Mutating a nanobody against a GIY-YIG domain protein

The target, a GIY-YIG catalytic domain-containing protein from the Bacteroidota/Chlorobiota group: MKTKKELKEEYKQMKIPMGVFQIKNIVNNKVLIDNSIDMESKWNRHKMELKFGNHWNGSFQKDWNEYGEENFVFEVLSELKKKEVDNINYNKELKTLQQMVTKELNTESIYK

The starting binder, a 123-residue nanobody: EVQVVESGGGLVQPGGSLRLSCAASGFTFSSSTRSWAWYRQAPGNQHERVAIILNDGSTIYPDSVKGRFTISRDNAKNTGYLQMNSLKSEDTAVYYCARYGRNLRLGFTREYWGQGTQVTVSS

The site on the target spans strand residues (Lys24, Asn29, Val73, Phe74, Glu75), loops (Ile16, Ile26, Val27, Glu69, Glu70) and a helical patch (Glu40, Trp43, Lys47). The binder meets it with its CDR2 and CDR3 loops and with framework residues Tyr39 and Arg49. Numbering is sequential along each chain and follows no antibody scheme.

All structures and effects here are computed, and none is confirmed by experiment. Each step mutates the parent sequence, meaning the best binder so far, and is compared with it.

Step 1 is Asn103His/Leu106Trp in CDR3. Asn103 has no stable partner, while Leu106 rests against target Ile16. Carrying these mutations, the binder is predicted to attach less firmly. No reliable pose emerges. Tryptophan may be too bulky beside Ile16, though the histidine could also contribute.

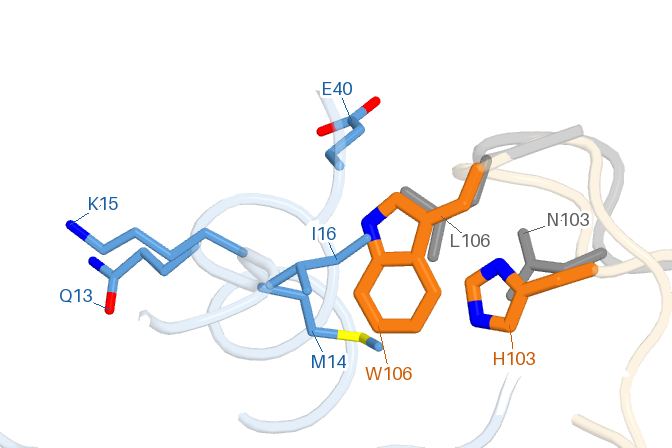
Asn103His/Leu106Trp near target Met14, Lys15, Ile16 and Glu40, with old side chains in gray, new ones in orange and target residues in blue. Only one of the repeated predictions is pictured each time, with dashes for its possible hydrogen bonds; the description keeps to bonds found in a majority of the models.

Step 2 is Leu106Trp/Phe108Met. Both original residues touch target Ile16, and Phe108 also meets target Trp43 and Phe74. The variant loses predicted affinity. Its placement is uncertain, but enlarging one side chain and removing the ring from the other plausibly spoils their shared hydrophobic fit.

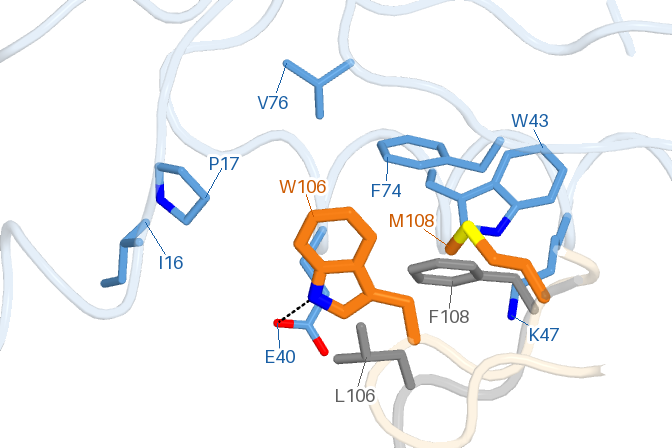
Leu106Trp/Phe108Met with target Ile16, Trp43 and Phe74.

Step 3 is Ile52Val/Asn55Ile in CDR2. Ile52 lies against target Ile26, and Asn55 touches and hydrogen-bonds to target Glu70. The variant's modelled binding underperforms the parent sequence. The new contacts cannot be assigned. Valine has less reach and isoleucine's side chain cannot hydrogen-bond, so either mutation could be responsible.

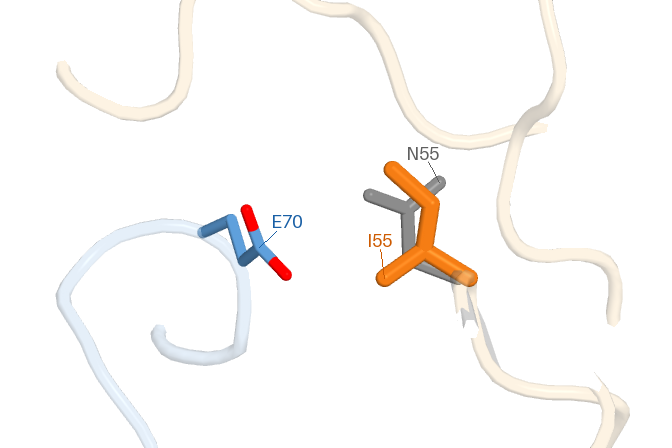
Asn55Ile beside target Glu70, overlaid on the parent's pose.

Step 4 is Thr109Ile in CDR3, where the threonine makes a backbone-to-backbone hydrogen bond with target Phe74. Once it is introduced, the nanobody is expected to become a much weaker binder. There is no trustworthy pose to inspect. Isoleucine retains the backbone groups, so the trouble may be fitting a larger, nonpolar side chain into the loop as it stands.

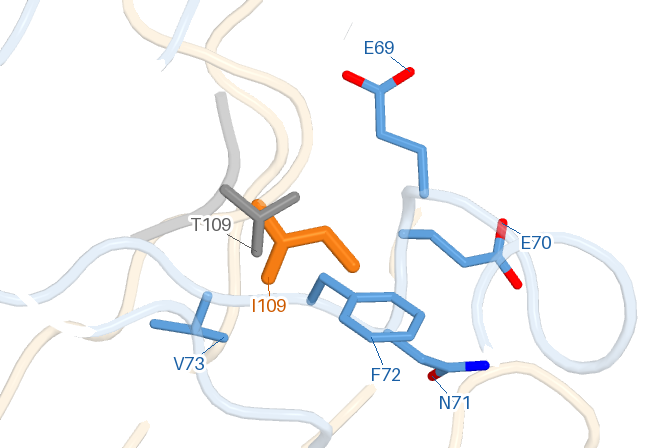
Thr109Ile on the parent's pose, near target Glu70, Phe72 and Val73.

Step 5 is Arg102Gly/Arg105Pro. These CDR3 arginines form salt bridges with target Glu69 and Glu40, respectively. With both replaced, the binder is predicted to hold the target less firmly. Its position is unresolved. Lost charge pairing is a likely cause, although glycine and proline can also reshape a loop.

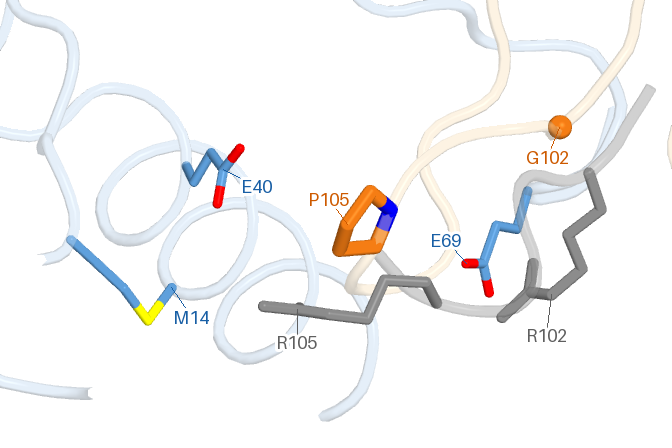
Arg102Gly/Arg105Pro with target Met14, Glu40 and Glu69.

Step 6 is Tyr100Leu/Leu106Val. Tyr100, in CDR3, sits against target Ile26 and Val73, and Leu106 against target Ile16. The variant's computed affinity falls. No dependable complex results, and the smaller side chains may simply fall short of these hydrophobic partners.

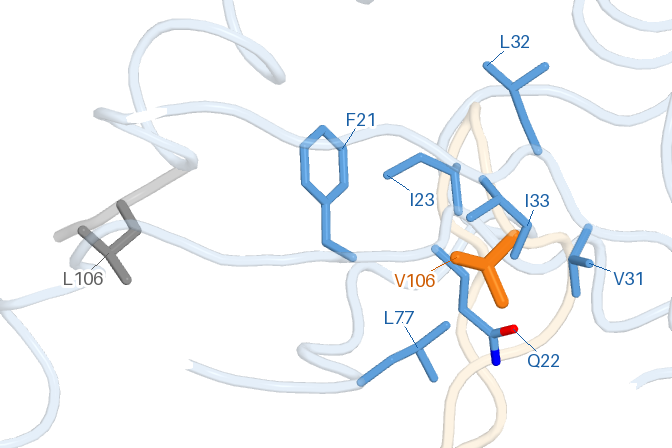
Leu106Val overlaid on the parent's pose, with target Phe21, Ile23, Val31 and Ile33 among the residues drawn.

Step 7 is Arg102His/Arg105Ile, at the arginines paired with target Glu69 and Glu40. Predicted binding falls below that of the parent sequence. The pose is again uncertain. With no glycine or proline involved, the result strengthens the inference that at least one arginine is useful.

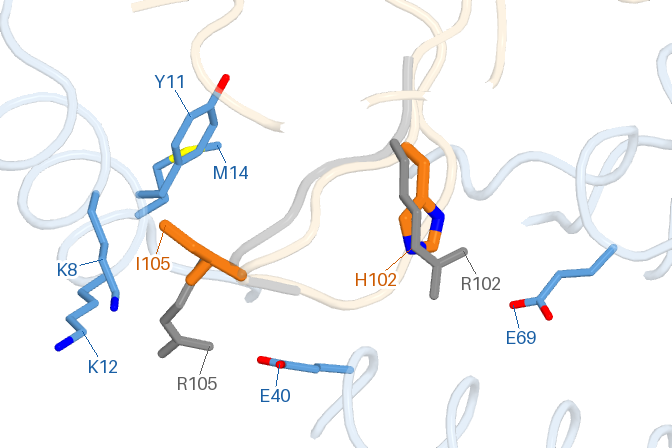
Arg102His/Arg105Ile with target Tyr11, Met14, Glu40 and Glu69.

Step 8 is Arg110Leu, at a CDR3 residue that only grazes target Val73 and Phe74. The mutation makes the nanobody a far weaker binder in the prediction, with no clear placement. The sparse original contacts do not explain so large an effect.

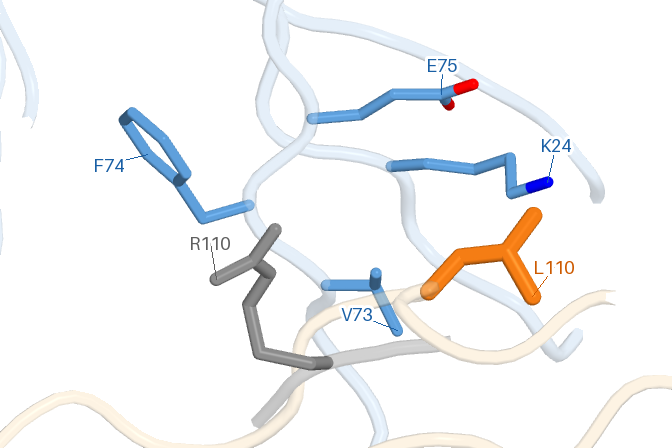
Arg110Leu on the parent's pose, near target Lys24, Val73, Phe74 and Glu75.

Step 9 is Thr109Ile/Arg110Met. Thr109 pairs with the backbone of target Phe74, and Arg110 brushes the same strand. Carrying both mutations, the binder is expected to attach far less firmly. Its contacts are undetermined, but methionine at 110 evidently does not rescue Thr109Ile.

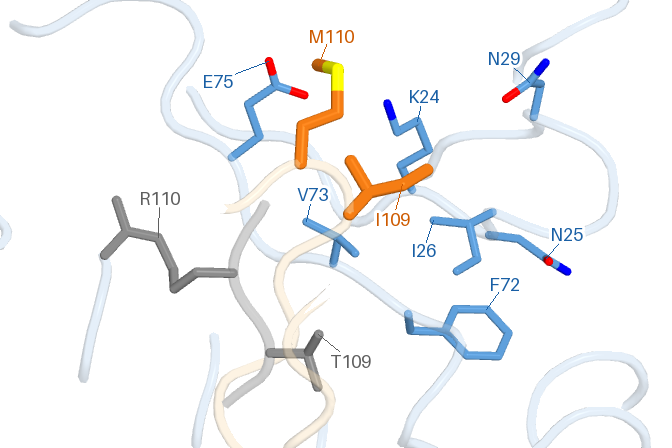
Thr109Ile/Arg110Met on the parent's pose, with target Lys24, Ile26, Val73 and Glu75.

Step 10 is Phe108Ile/Thr109Ile. Phe108 nestles against target Ile16, Trp43 and Phe74, while Thr109 supplies the backbone bond to Phe74. The variant gains predicted affinity and becomes the parent sequence.

The pose shifts. Ile108 touches target Glu70 and Val73 and takes over the backbone bond, while Ile109 leans on Phe74. Binder Phe27 reaches target Leu7, and binder Arg105 lies against target Glu40 and bonds to the backbone of target Tyr11. Binder Gly107 loses its bond to target Lys47, and binder Glu111 moves away from target Lys24 and Glu75. Since Thr109Ile alone is harmful, replacing the neighboring ring probably lets the loop settle in a way that accommodates it.

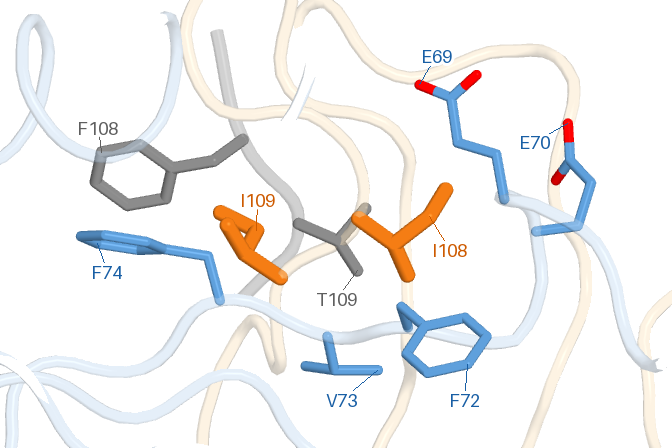
Phe108Ile/Thr109Ile near target Glu70, Val73 and Phe74, with the previous binder laid onto the new pose.

Step 11 is Asn103Asp/Arg110Leu. In the new parent, Asn103 touches and hydrogen-bonds to target Tyr11, and Arg110 forms a salt bridge with target Glu75. The variant's modelled binding greatly underperforms the parent sequence. No pose is convincing. Leucine cannot keep the salt bridge, and both mutations make CDR3 less positive, which may suit the site's glutamates poorly.

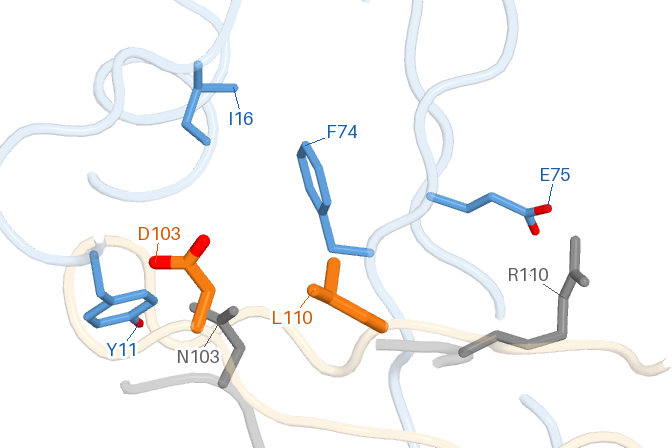
Asn103Asp/Arg110Leu on the parent's pose, with target Tyr11, Ile16, Phe74 and Glu75.

Step 12 is Asp56Ser, at a CDR2 position with no lasting target contact. Once it is introduced, the nanobody is predicted to become a much tighter binder, and the mutation joins Phe108Ile/Thr109Ile in the parent sequence.

Ser56 has no steady partner either. Elsewhere, binder Tyr39 and Gly107 gain hydrogen bonds to target Lys24 and Lys47, respectively, and binder Leu54 meets target Val27. Binder Phe27 and Arg105 stop packing against target Leu7 and Glu40, and binder Leu106 loses a backbone bond to target Trp43. The effect seems indirect, perhaps reflecting less repulsion from target Glu69 and Glu70 or a different CDR2 shape.

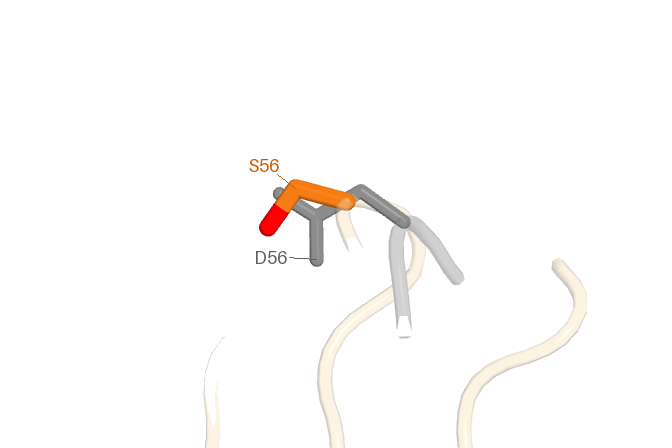
Asp56Ser, with no target residue near enough to draw.

Step 13 is Arg105Leu/Gly107Gln. Arg105 now hydrogen-bonds to target Tyr11 and Met14 and lies along Tyr11 and Lys12, while the Gly107 backbone bonds to target Lys47. With these mutations, the binder is expected to attach much less firmly. It cannot be placed reliably. Leucine lacks arginine's side-chain donors, and glutamine may strain a turn that suits glycine.

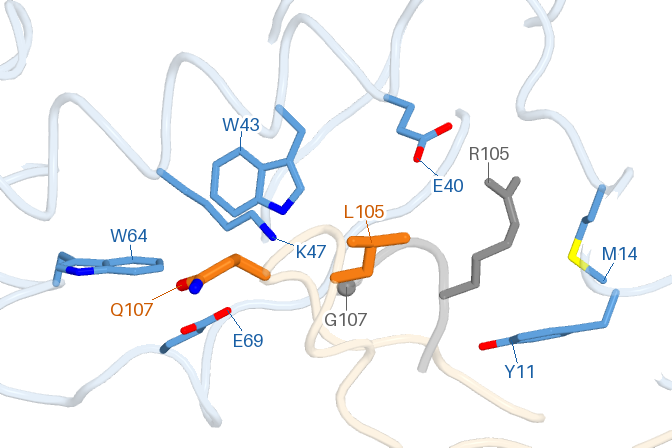
Arg105Leu/Gly107Gln on the parent's pose, with target Tyr11, Met14, Trp43 and Lys47.

Step 14 is Ile109Thr, restoring the starting residue. In the current parent it is Ile109 that touches target Glu70 and Val73 and pairs with the backbone of Phe74. The variant loses a great deal of predicted affinity.

Thr109 only skims Val73 and Phe74. Binder Tyr39 and Leu54 let go of target Lys24 and Val27, although binder Leu106 gains contacts with target Trp43 and Phe74. With Ile108 and Ser56 present, isoleucine's larger nonpolar surface appears to hold the loop against the strand, reversing the preference seen in step 4.

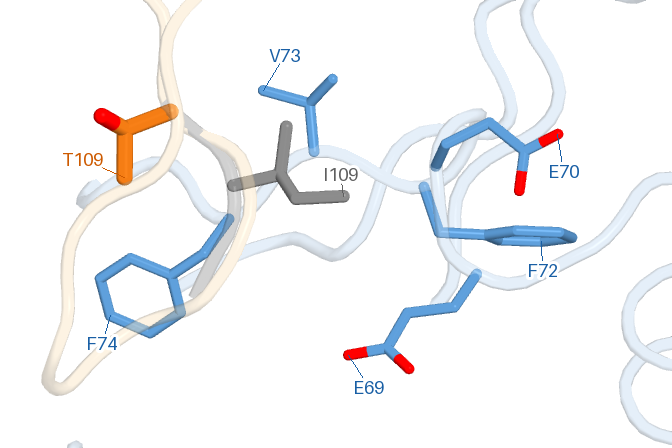
Ile109Thr with target Glu70, Val73 and Phe74.

Step 15 is Ile52Met, at the CDR2 contact with target Ile26. Computed binding falls far short of the parent sequence. Met52 still touches Ile26, but the pose shifts, separating binder Phe29 from target Leu7 and Tyr11 and breaking the bond from binder Tyr39 to target Lys24. Isoleucine's branched shape may set a spacing that the longer, flexible methionine does not maintain.

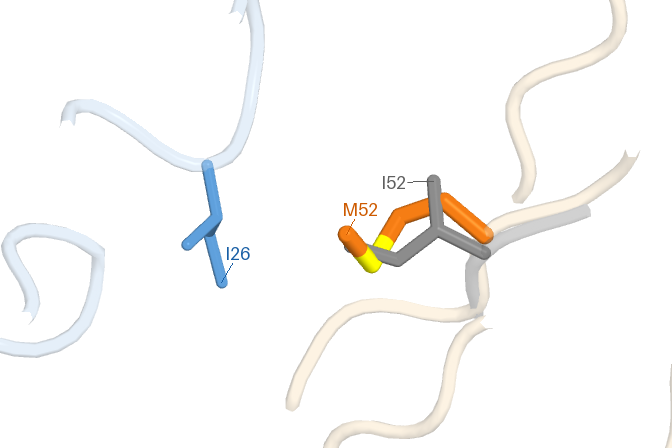
Ile52Met beside target Ile26.

Step 16 is Arg105Leu/Glu111Arg. Arg105 engages target Tyr11, Lys12 and Met14, while Glu111, in CDR3, forms a salt bridge with target Lys24 close to the like-charged target Glu75. With the pair in place, the nanobody becomes a much weaker binder in the prediction.

It adopts a different pose, in which Leu105 has no stable partner and Arg111 touches target Lys103 and bonds to its backbone. Any relief of repulsion from Glu75 is apparently outweighed by losing the salt bridge, the Arg105 hydrogen bonds, or both.

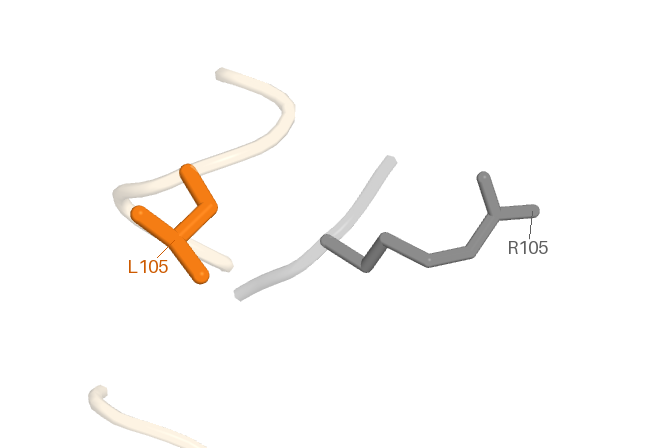
Arg105Leu, with the previous binder laid onto the new pose and no target residue close enough to draw.

Step 17 is Ile108Trp, where the isoleucine now rests on target Phe74. Carrying it, the binder is predicted to attach less firmly. Trp108 reaches target Glu40 and Trp43 as well as Phe74, and binder Arg110 gains contacts with Phe74. However, binder Phe29 leaves target Leu7 and Tyr11, and the backbone of binder Arg105 loses its bond to Tyr11. The large ring seems to add local packing at the expense of the target's N-terminal helix.

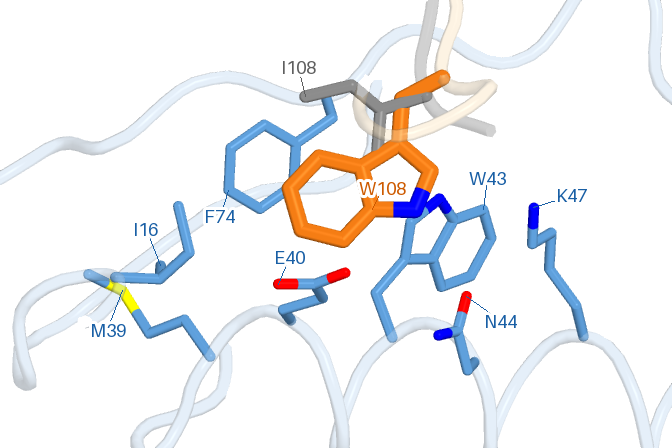
Ile108Trp with target Ile16, Glu40, Trp43 and Phe74.

Step 18 is Tyr100Arg/Leu106Tyr. Tyr100 covers target Ile26 and Val73, and Leu106 touches target Ile16 and Glu40. The variant's predicted affinity drops sharply, and no credible pose remains. A charge against hydrophobic residues, crowding at 106, or both could account for this.

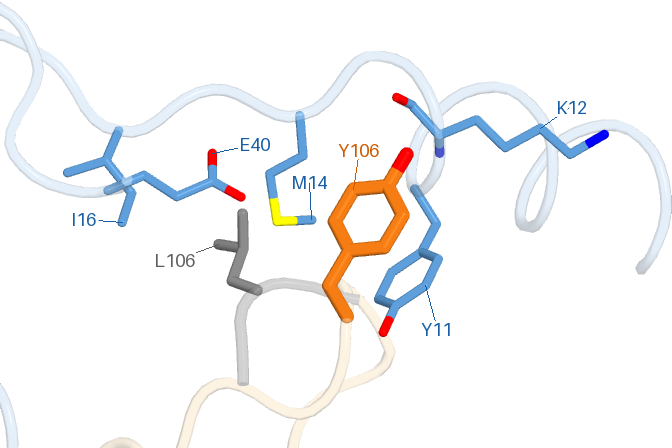
Leu106Tyr on the parent's pose, near target Tyr11, Met14, Ile16 and Glu40.

The best design overall carries Asp56Ser/Phe108Ile/Thr109Ile. It is predicted to bind far better than the starting nanobody, with moderate confidence in its interface.

Its sequence: EVQVVESGGGLVQPGGSLRLSCAASGFTFSSSTRSWAWYRQAPGNQHERVAIILNSGSTIYPDSVKGRFTISRDNAKNTGYLQMNSLKSEDTAVYYCARYGRNLRLGIIREYWGQGTQVTVSS

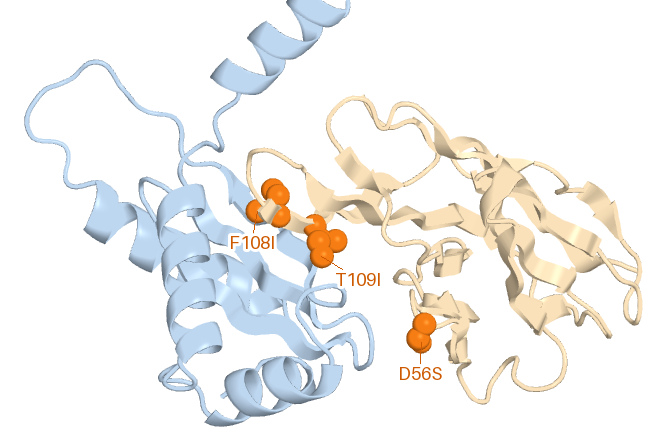
The whole final complex, with the target in pale blue, the binder in pale orange and the Asp56Ser/Phe108Ile/Thr109Ile side chains as orange spheres.

Against this target, the predictions favor a CDR3 that pairs with the backbone of target Phe74 and covers that strand with medium-sized, branched hydrophobic side chains. Isoleucines at binder positions 108 and 109 do this together, and Ile109 helps only in designs that also have Ile108. They also favor neutral serine over aspartate at 56. The target's Ile26 and Val27 patch is covered by binder Ile52, Leu54, Ile60 and Tyr100, while binder Leu106 meets target Ile16 and binder Phe29 lies on the N-terminal helix.

Around this core, the favored design keeps salt bridges from binder Arg102 to target Glu69 and from binder Glu111 to target Lys24, along with hydrogen bonds from binder Tyr39, Arg49, Arg105 and the Gly107 backbone. None of these polar contacts is tested by a single mutation, so their individual weights are uncertain. The predictions argue against methionine at 52, tryptophan at 108 and leucine in place of Arg110. On the weaker evidence of paired mutations, they also discourage large aromatics at 106, replacing Tyr100 and stripping positive charge from CDR3.